Reshaping a minibinder against a Wzt C-terminal domain

A site built mostly from beta strands poses a mixed chemical problem. Its exposed backbone needs hydrogen-bond partners at precise angles, while its hydrophobic side chains must be covered without stranding the charges beside them. Here that site belonged to a bacterial Wzt C-terminal domain-containing protein, and the binder was a 65-residue miniprotein. All structures and binding changes below were computed, not measured.

Target sequence: MQILAALFIDDISMRQTPDSLTRLDLSGVQFTTKVSESFPLQLSPHLVVLIHSEPNGTGSGVLEVTYHLGNLEIARNVQPLEIEPGLFAYRLIRAELELQEPCRIYANCRIDKGDAIAVPYTIEN

Starting binder: GWEFEKDENNIVWLDYYDEDGFRIVNYSEYFEIPKDDEEAYQEKYKEMKKLAEKALEYYYENVLV

The predicted pose of the binder on its target:
């Protein structure tokens, strides 16, 4: 399995086309958020991960998303992947973060022991 | 412990928290549950939990080792 993209978003919805295909609508694709609350702050950003299951693969895997502040891992999320070989899917992750101050975090996304993709997210006051 | 909920966007969320209260699993699917169909809700929970348990076992045995 292969990660095609990972994006921080405000919201996701699905719609049907006239020919009965499903489309994903992503709103508020973002790299930065401004918060009005004081620190320490609880924050639950949503991440969408777009995945391709190769036609000659097993169709099974584990998505790992780890959140980092510098060298410190501050959150970890694991979920199963069952995607028919040759198809595409998305996975939605909501973090549970406690942040002591304005910062930039990275979400490291990988499938099994595959290559990681790092997605930055900046929290400003 | 395991926690399961459906949100207003027909996304079901399965979370697992370890004994220290850290969340290890955050697993979501799009699933339209028929109104007032508790049986469908519970079957979805059991299905997702079974997959997540298998994935977590694989993860600890093969990915983190």
């Amino acid at each position: 399995m292969q990660i095609l993209a990972a994006l921080f978003i405000d919201d996701i919805s699905m719609r049907q086309t006239p020919d009965s295909l499903t489309r994903l609508d992503l709103s508020g694709v973002q790299f930065t958020t401004k918060v009005s609350e004081s620190f320490p702050l609880q924050l639950s950003p949503h991440l969408v991960v777009l995945i391709h299951s190769e036609p000659n693969g097993t169709g099974s895997g584990v998505l790992e998303v780890t959140y980092h502040l510098g060298n410190l891992e501050i959150a970890r999320n694991v979920q199963p992947l069952e995607i028919e070989p040759g198809l595409f899917a998305y996975r939605l992750i909501r973090a549970e973060l406690e942040l002591q101050e304005p910062c930039r975090i990275y979400a490291n996304c990988r499938i099994d022991k595959g290559d990681a993709i790092a997605v930055p997210y900046t929290i400003e006051n | 412990g395991w926690e399961f909920e459906k949100d207003e966007n027909n996304i079901v969320w399965l979370d697992y928290y370890d004994e220290d209260g850290f969340r290890i699993v955050n697993y979501s699917e799009y699933f339209e549950i028929p109104k007032d169909d508790e049986e469908a809700y519970q079957e979805k929970y059991k299905e997702m939990k079974k997959l997540a348990e298998k994935a977590l076992e694989y993860y600890y045995e093969n990915v983190l080792v």

In the starting model, the binder's third strand paired with the backbone of target V78 through I24 and N26. The binder's W13 lay against target H46, L92, I93 and R94, its E5 and D15 formed salt bridges with that arginine, and its helix covered target V62 and P80. Each round mutated the parent sequence, meaning the best design so far. Residues belong to the binder unless marked as the target's.

Round 1 combined Y27F with L64E, and the predicted effect on binding, judged against the parent sequence, was a reduction. On the third strand, F27 still rested on target Q79 and P80 without the hydroxyl, while loop position 64 gave up only a glancing contact. Elsewhere, Y59 lost its hold on target V62 and E64, which may have mattered more. Neither mutation was kept.

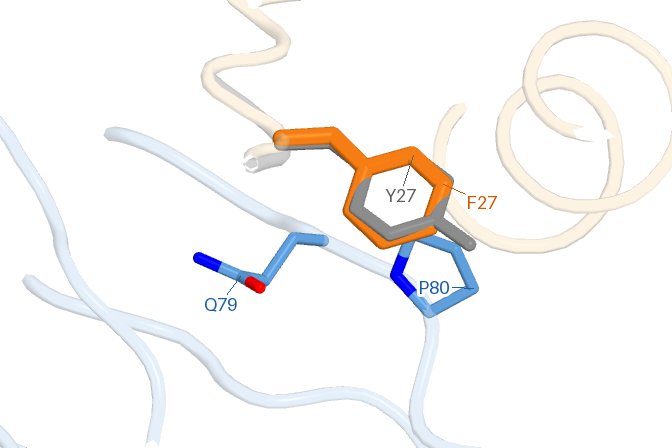
Y27F beside target Q79 and P80, with the old side chain gray, the new one orange and target residues blue. Dashes in these pictures mark polar contacts in a single prediction; the text goes by what most predictions agree on, which may be fewer bonds.

After R23N and V63I in round 2, modelled binding improved. In its loop, R23 had formed a salt bridge with target E96 but also sat near the positive target R94. Neutral asparagine hydrogen-bonded to target N77 and plausibly relieved that repulsion. Helix position 63 lost its contact with target D112, while N9 and I11 gained contacts with target D11 and L92, respectively. Neither mutation could be credited alone, and both entered the parent sequence.

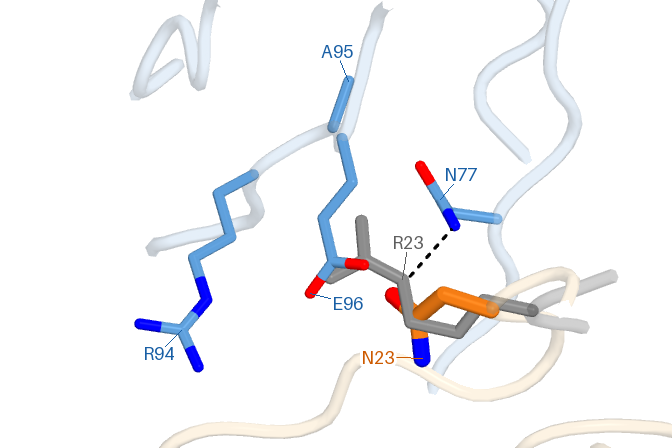
R23N with target N77, R94 and E96.

Round 3 examined N26Y with Y58E, and the computed result was a large loss. N26 had hydrogen-bonded to the backbones of target V78 and R94, and tyrosine kept neither bond, suggesting that the ring disturbed the strand pairing. On the helix, E58 still touched target V62 but lost the tyrosine's contacts with target D112. The pair was discarded.

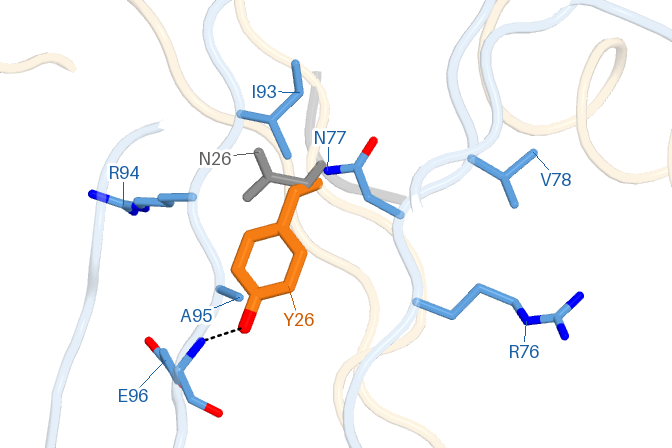
N26Y among target N77, V78, I93 and R94.

The round 4 variant, carrying Y27W and A52G, was predicted to bind far less strongly than the parent sequence. Y27 had covered target Q79 and P80, and A52 had grazed that proline. The variant could not be placed reliably on the target, so its contacts were unknown. The larger ring may have crowded the site, or glycine may have loosened the helix.

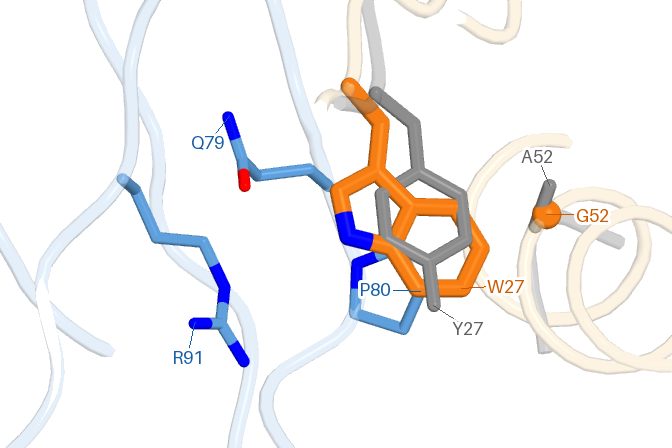
Y27W and A52G near target Q79, P80 and R91.

In round 5, L51M and N62Q were together neutral for predicted affinity. Methionine lay against target P80 and E82 as leucine had, consistent with a helix position that accepts either hydrophobic chain. Q62 turned a faint contact with target K113 into a hydrogen bond, without evident benefit. The parent sequence stayed as it was.

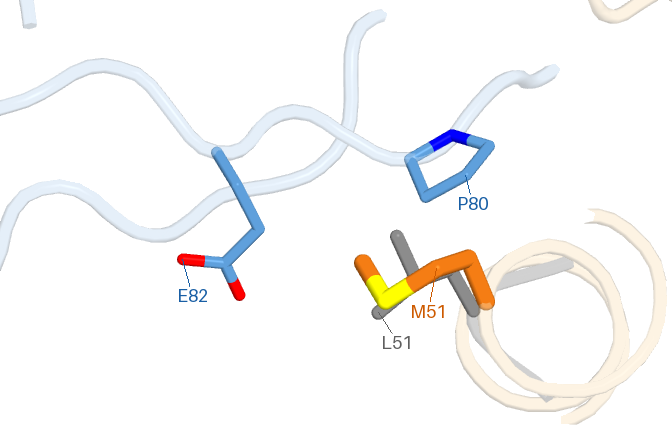
L51M beside target P80 and E82.

For S28E and L51P in round 6, binding was expected to fall sharply. S28 had hydrogen-bonded from the third strand to the backbone of target L92, and L51 had covered target P80 and E82. No dependable complex emerged. Proline lacks the amide hydrogen a helix needs, and glutamate would bring charge near a hydrophobic residue, so either could have been responsible.

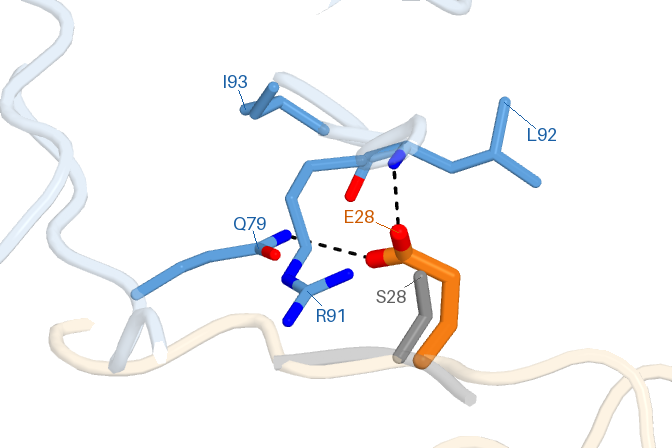
S28E with target Q79, R91, L92 and I93.

Round 7 paired S28V with Y30Q, and the predicted effect was a large reduction in binding. These third-strand mutations removed the serine hydroxyl near target L92 and the aromatic ring on target M14. The new arrangement was too uncertain to interpret, although glutamine would probably cover methionine less well than a ring does.

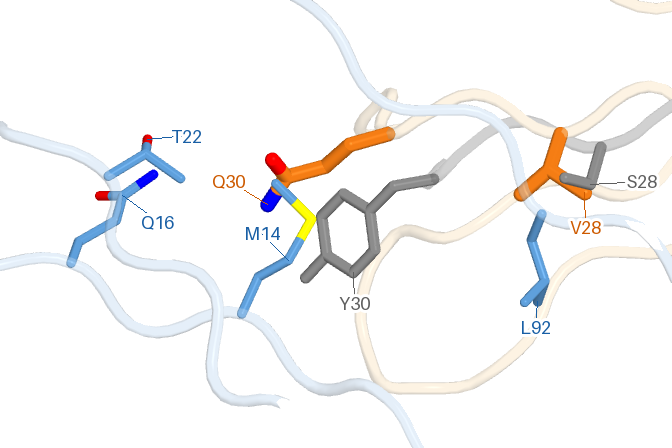
Y30Q and S28V near target M14, Q16, T22 and L92.

After I24L and L51K in round 8, modelled binding deteriorated greatly. L24 preserved the backbone bond to target V78, and K51 even added a salt bridge with target E82. However, N9, I11 and W13 lost their respective contacts with target D11, L92 and H46. The binder may have shifted as a whole, a cost that an attractive local ion pair need not repay.

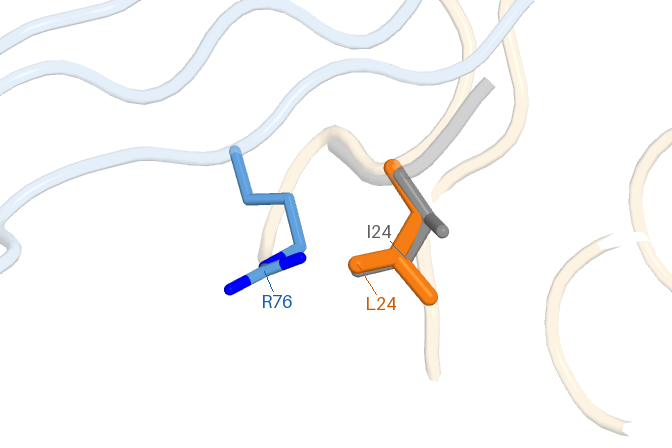
I24L beside target R76.

Round 9 examined N23L with S28Y, and the computed result was parity with the parent sequence. L23 gave up the side-chain hydrogen bond to target N77 but leaned on target R94 and E96. Y28 exchanged serine's bond to target L92 for packing there and a hydrogen bond to target R94, which lost its salt bridge with E5. Gains and losses apparently balanced. The pair was not kept, but it showed that position 28 could accommodate a large residue.

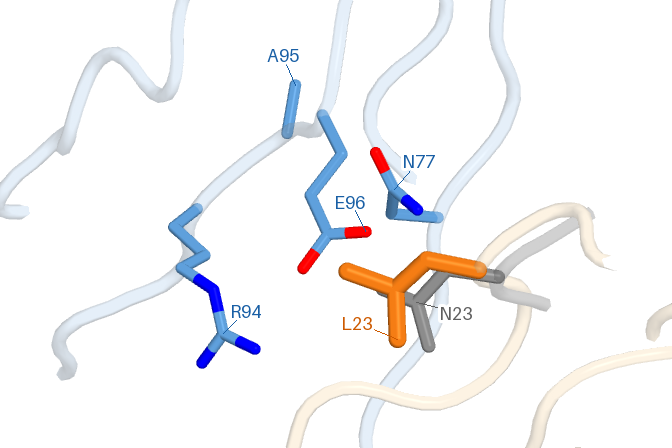
N23L with target N77, R94 and E96.

The round 10 variant, carrying K44A and L51K, was predicted to bind much less strongly. Helix position 44 had no lasting target contact before or after. K51 remained against target P80 and E82, this time without a salt bridge, and N9, I11 and W13 lost the same contacts as in round 8. That repetition pointed to the shared lysine, though it was never tested alone.

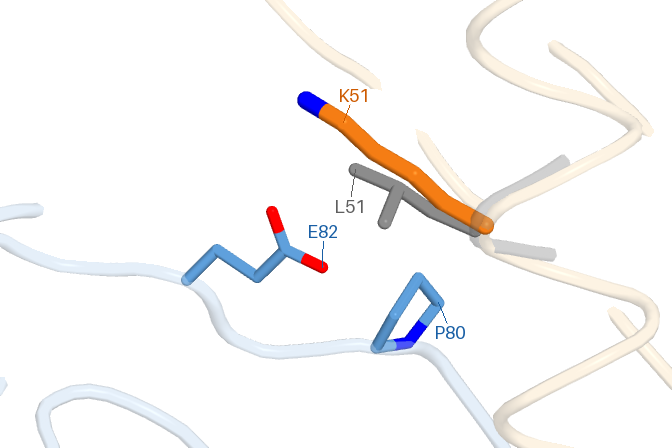
L51K beside target P80 and E82.

In round 11, S28I and Y30T greatly reduced predicted affinity. The binder had no trustworthy placement to compare with the earlier contacts at target L92 and M14. As in round 7, a beta-branched residue at 28 accompanied removal of the ring at 30. Bulk close to the backbone and poorer cover for the methionine both remained possible explanations.

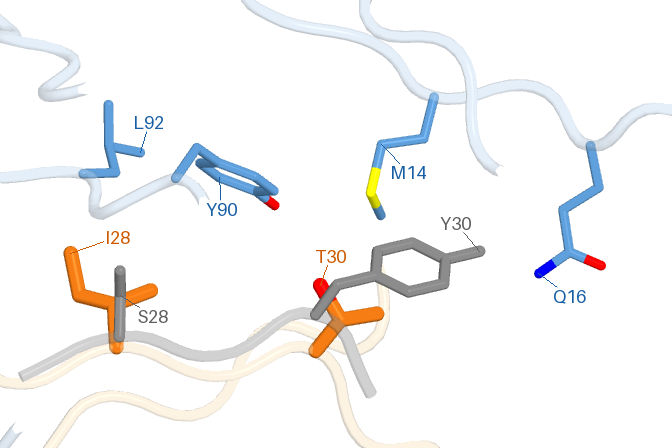
S28I and Y30T near target M14, Q16, Y90 and L92.

For I24F and N26Y in round 12, binding was expected to fall steeply. F24 kept its backbone pairing and added contact with target R76, but Y26 again lacked asparagine's bonds to the backbones of target V78 and R94. Y17 also parted from target E96. The added aromatic surface seemed a poor exchange for those polar contacts.

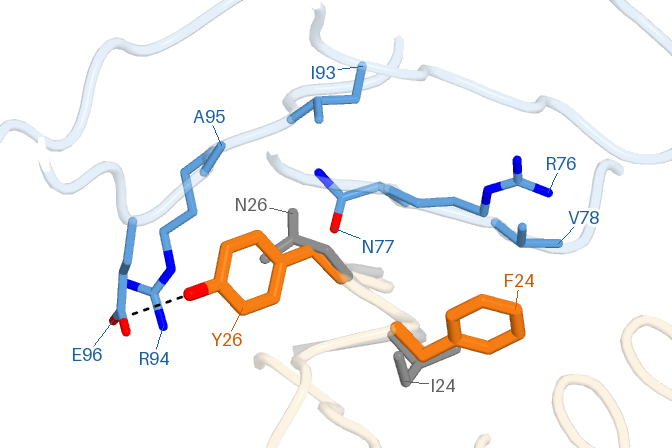
N26Y and I24F among target R76, N77, V78 and R94.

Round 13 joined N9W to S28E, and the predicted effect was a large reduction in binding. N9 had hydrogen-bonded from a loop to target D11, and S28 to the backbone of target L92. The variant's position on the target was unresolved. This repeated the outcome of the earlier S28E pair and cast suspicion on glutamate, without clearing the bulky tryptophan.

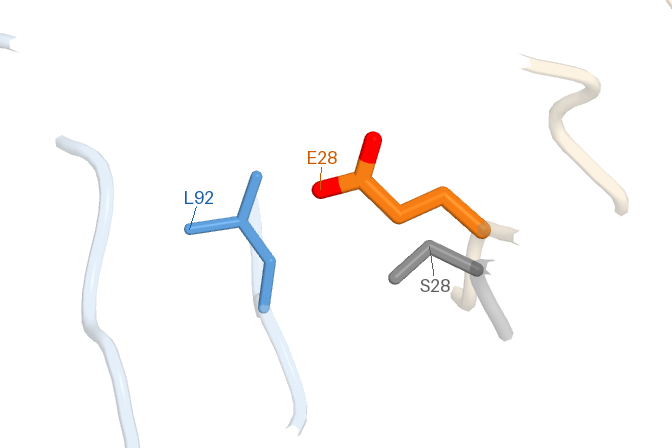
S28E beside target L92.

After S28A and N62E in round 14, modelled binding improved. Alanine replaced serine's hydrogen bond with nonpolar contact on target L92, perhaps helpful because a methyl group sheds water more cheaply than a hydroxyl. E62, like the asparagine before it, only brushed target K113, although longer-range attraction to the lysine could have contributed. Both mutations joined the parent sequence.

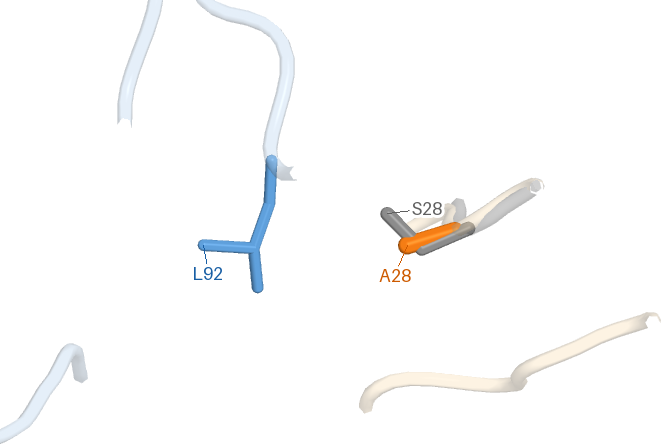
S28A beside target L92.

Round 15 examined W13Y with Y27I, and the computed result was a large loss relative to the new parent sequence. On the second strand, Y13 hydrogen-bonded to target H46 and still met target R94, but no longer covered target L92 and I93. I27 touched target Q79 but missed target P80. Both smaller side chains covered less hydrophobic surface, a likely reason for the loss.

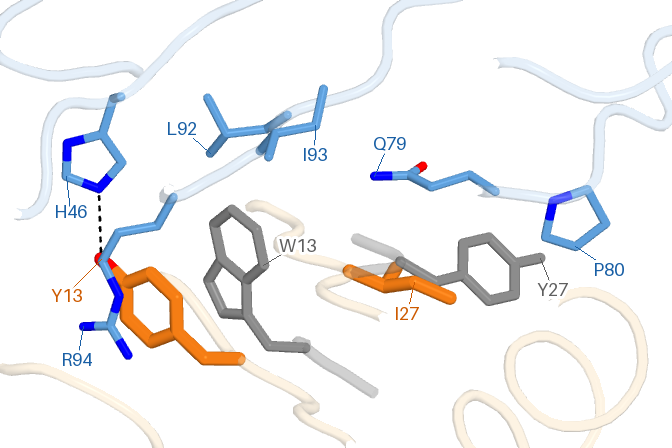
W13Y and Y27I with target H46, Q79, P80, L92, I93 and R94.

The round 16 variant, carrying N26Y and E62S, was predicted to bind less strongly. Here Y26 kept the backbone pairing with target V78 and reached target H46 and L92, yet still lacked the bond to the backbone of target R94. S62 hydrogen-bonded to target E64 and R76, while E5, N9 and I11 lost contacts. The preserved pairing might explain why this loss was milder than with the other N26Y variants. The pair was set aside.

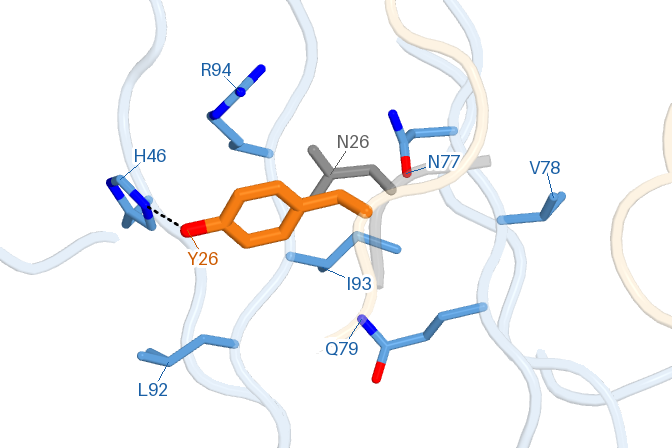
N26Y among target H46, V78, L92 and R94.

The best design was therefore that of round 14, carrying R23N, S28A, N62E and V63I. It was predicted to bind better than the starting binder, with a confidently modelled interface.

Final binder: GWEFEKDENNIVWLDYYDEDGFNIVNYAEYFEIPKDDEEAYQEKYKEMKKLAEKALEYYYEEILV

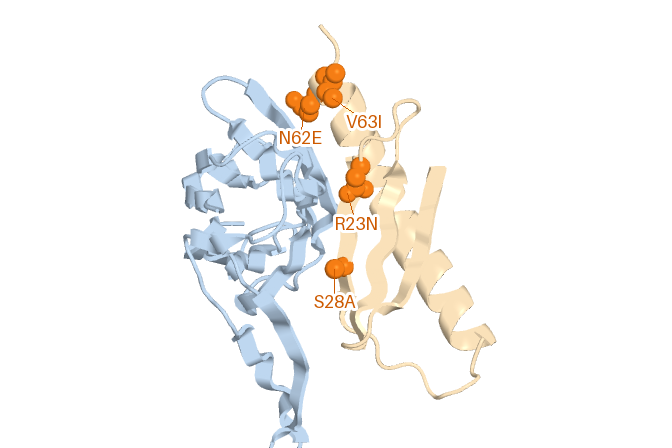
The final complex, with the target pale blue, the binder pale orange and side chains that differ from the start as orange spheres.

Because mutations came in pairs, the preferences at single positions remain inferences. The predictions favored a strand paired with target V78 through I24 and N26, with the compact asparagine also bonding to the backbone of target R94. Around it they favored broad aromatic cover: W13 over target H46, L92, I93 and R94, Y27 on target Q79 and P80, and Y30 on target M14. Acidic E5 and D15 met target R94 in the final model, although neither was varied.

The predictions also favored a neutral residue at 23, leucine or methionine at 51, and alanine at 28, where serine and tyrosine were accommodated too. They disfavored designs with tyrosine at 26, replacements for the rings at 13, 27 or 30, glutamate or beta-branching at 28, and lysine or proline at 51. Above all, they favored keeping the strand pairing and its hydrophobic surroundings intact over adding an isolated hydrogen bond or salt bridge.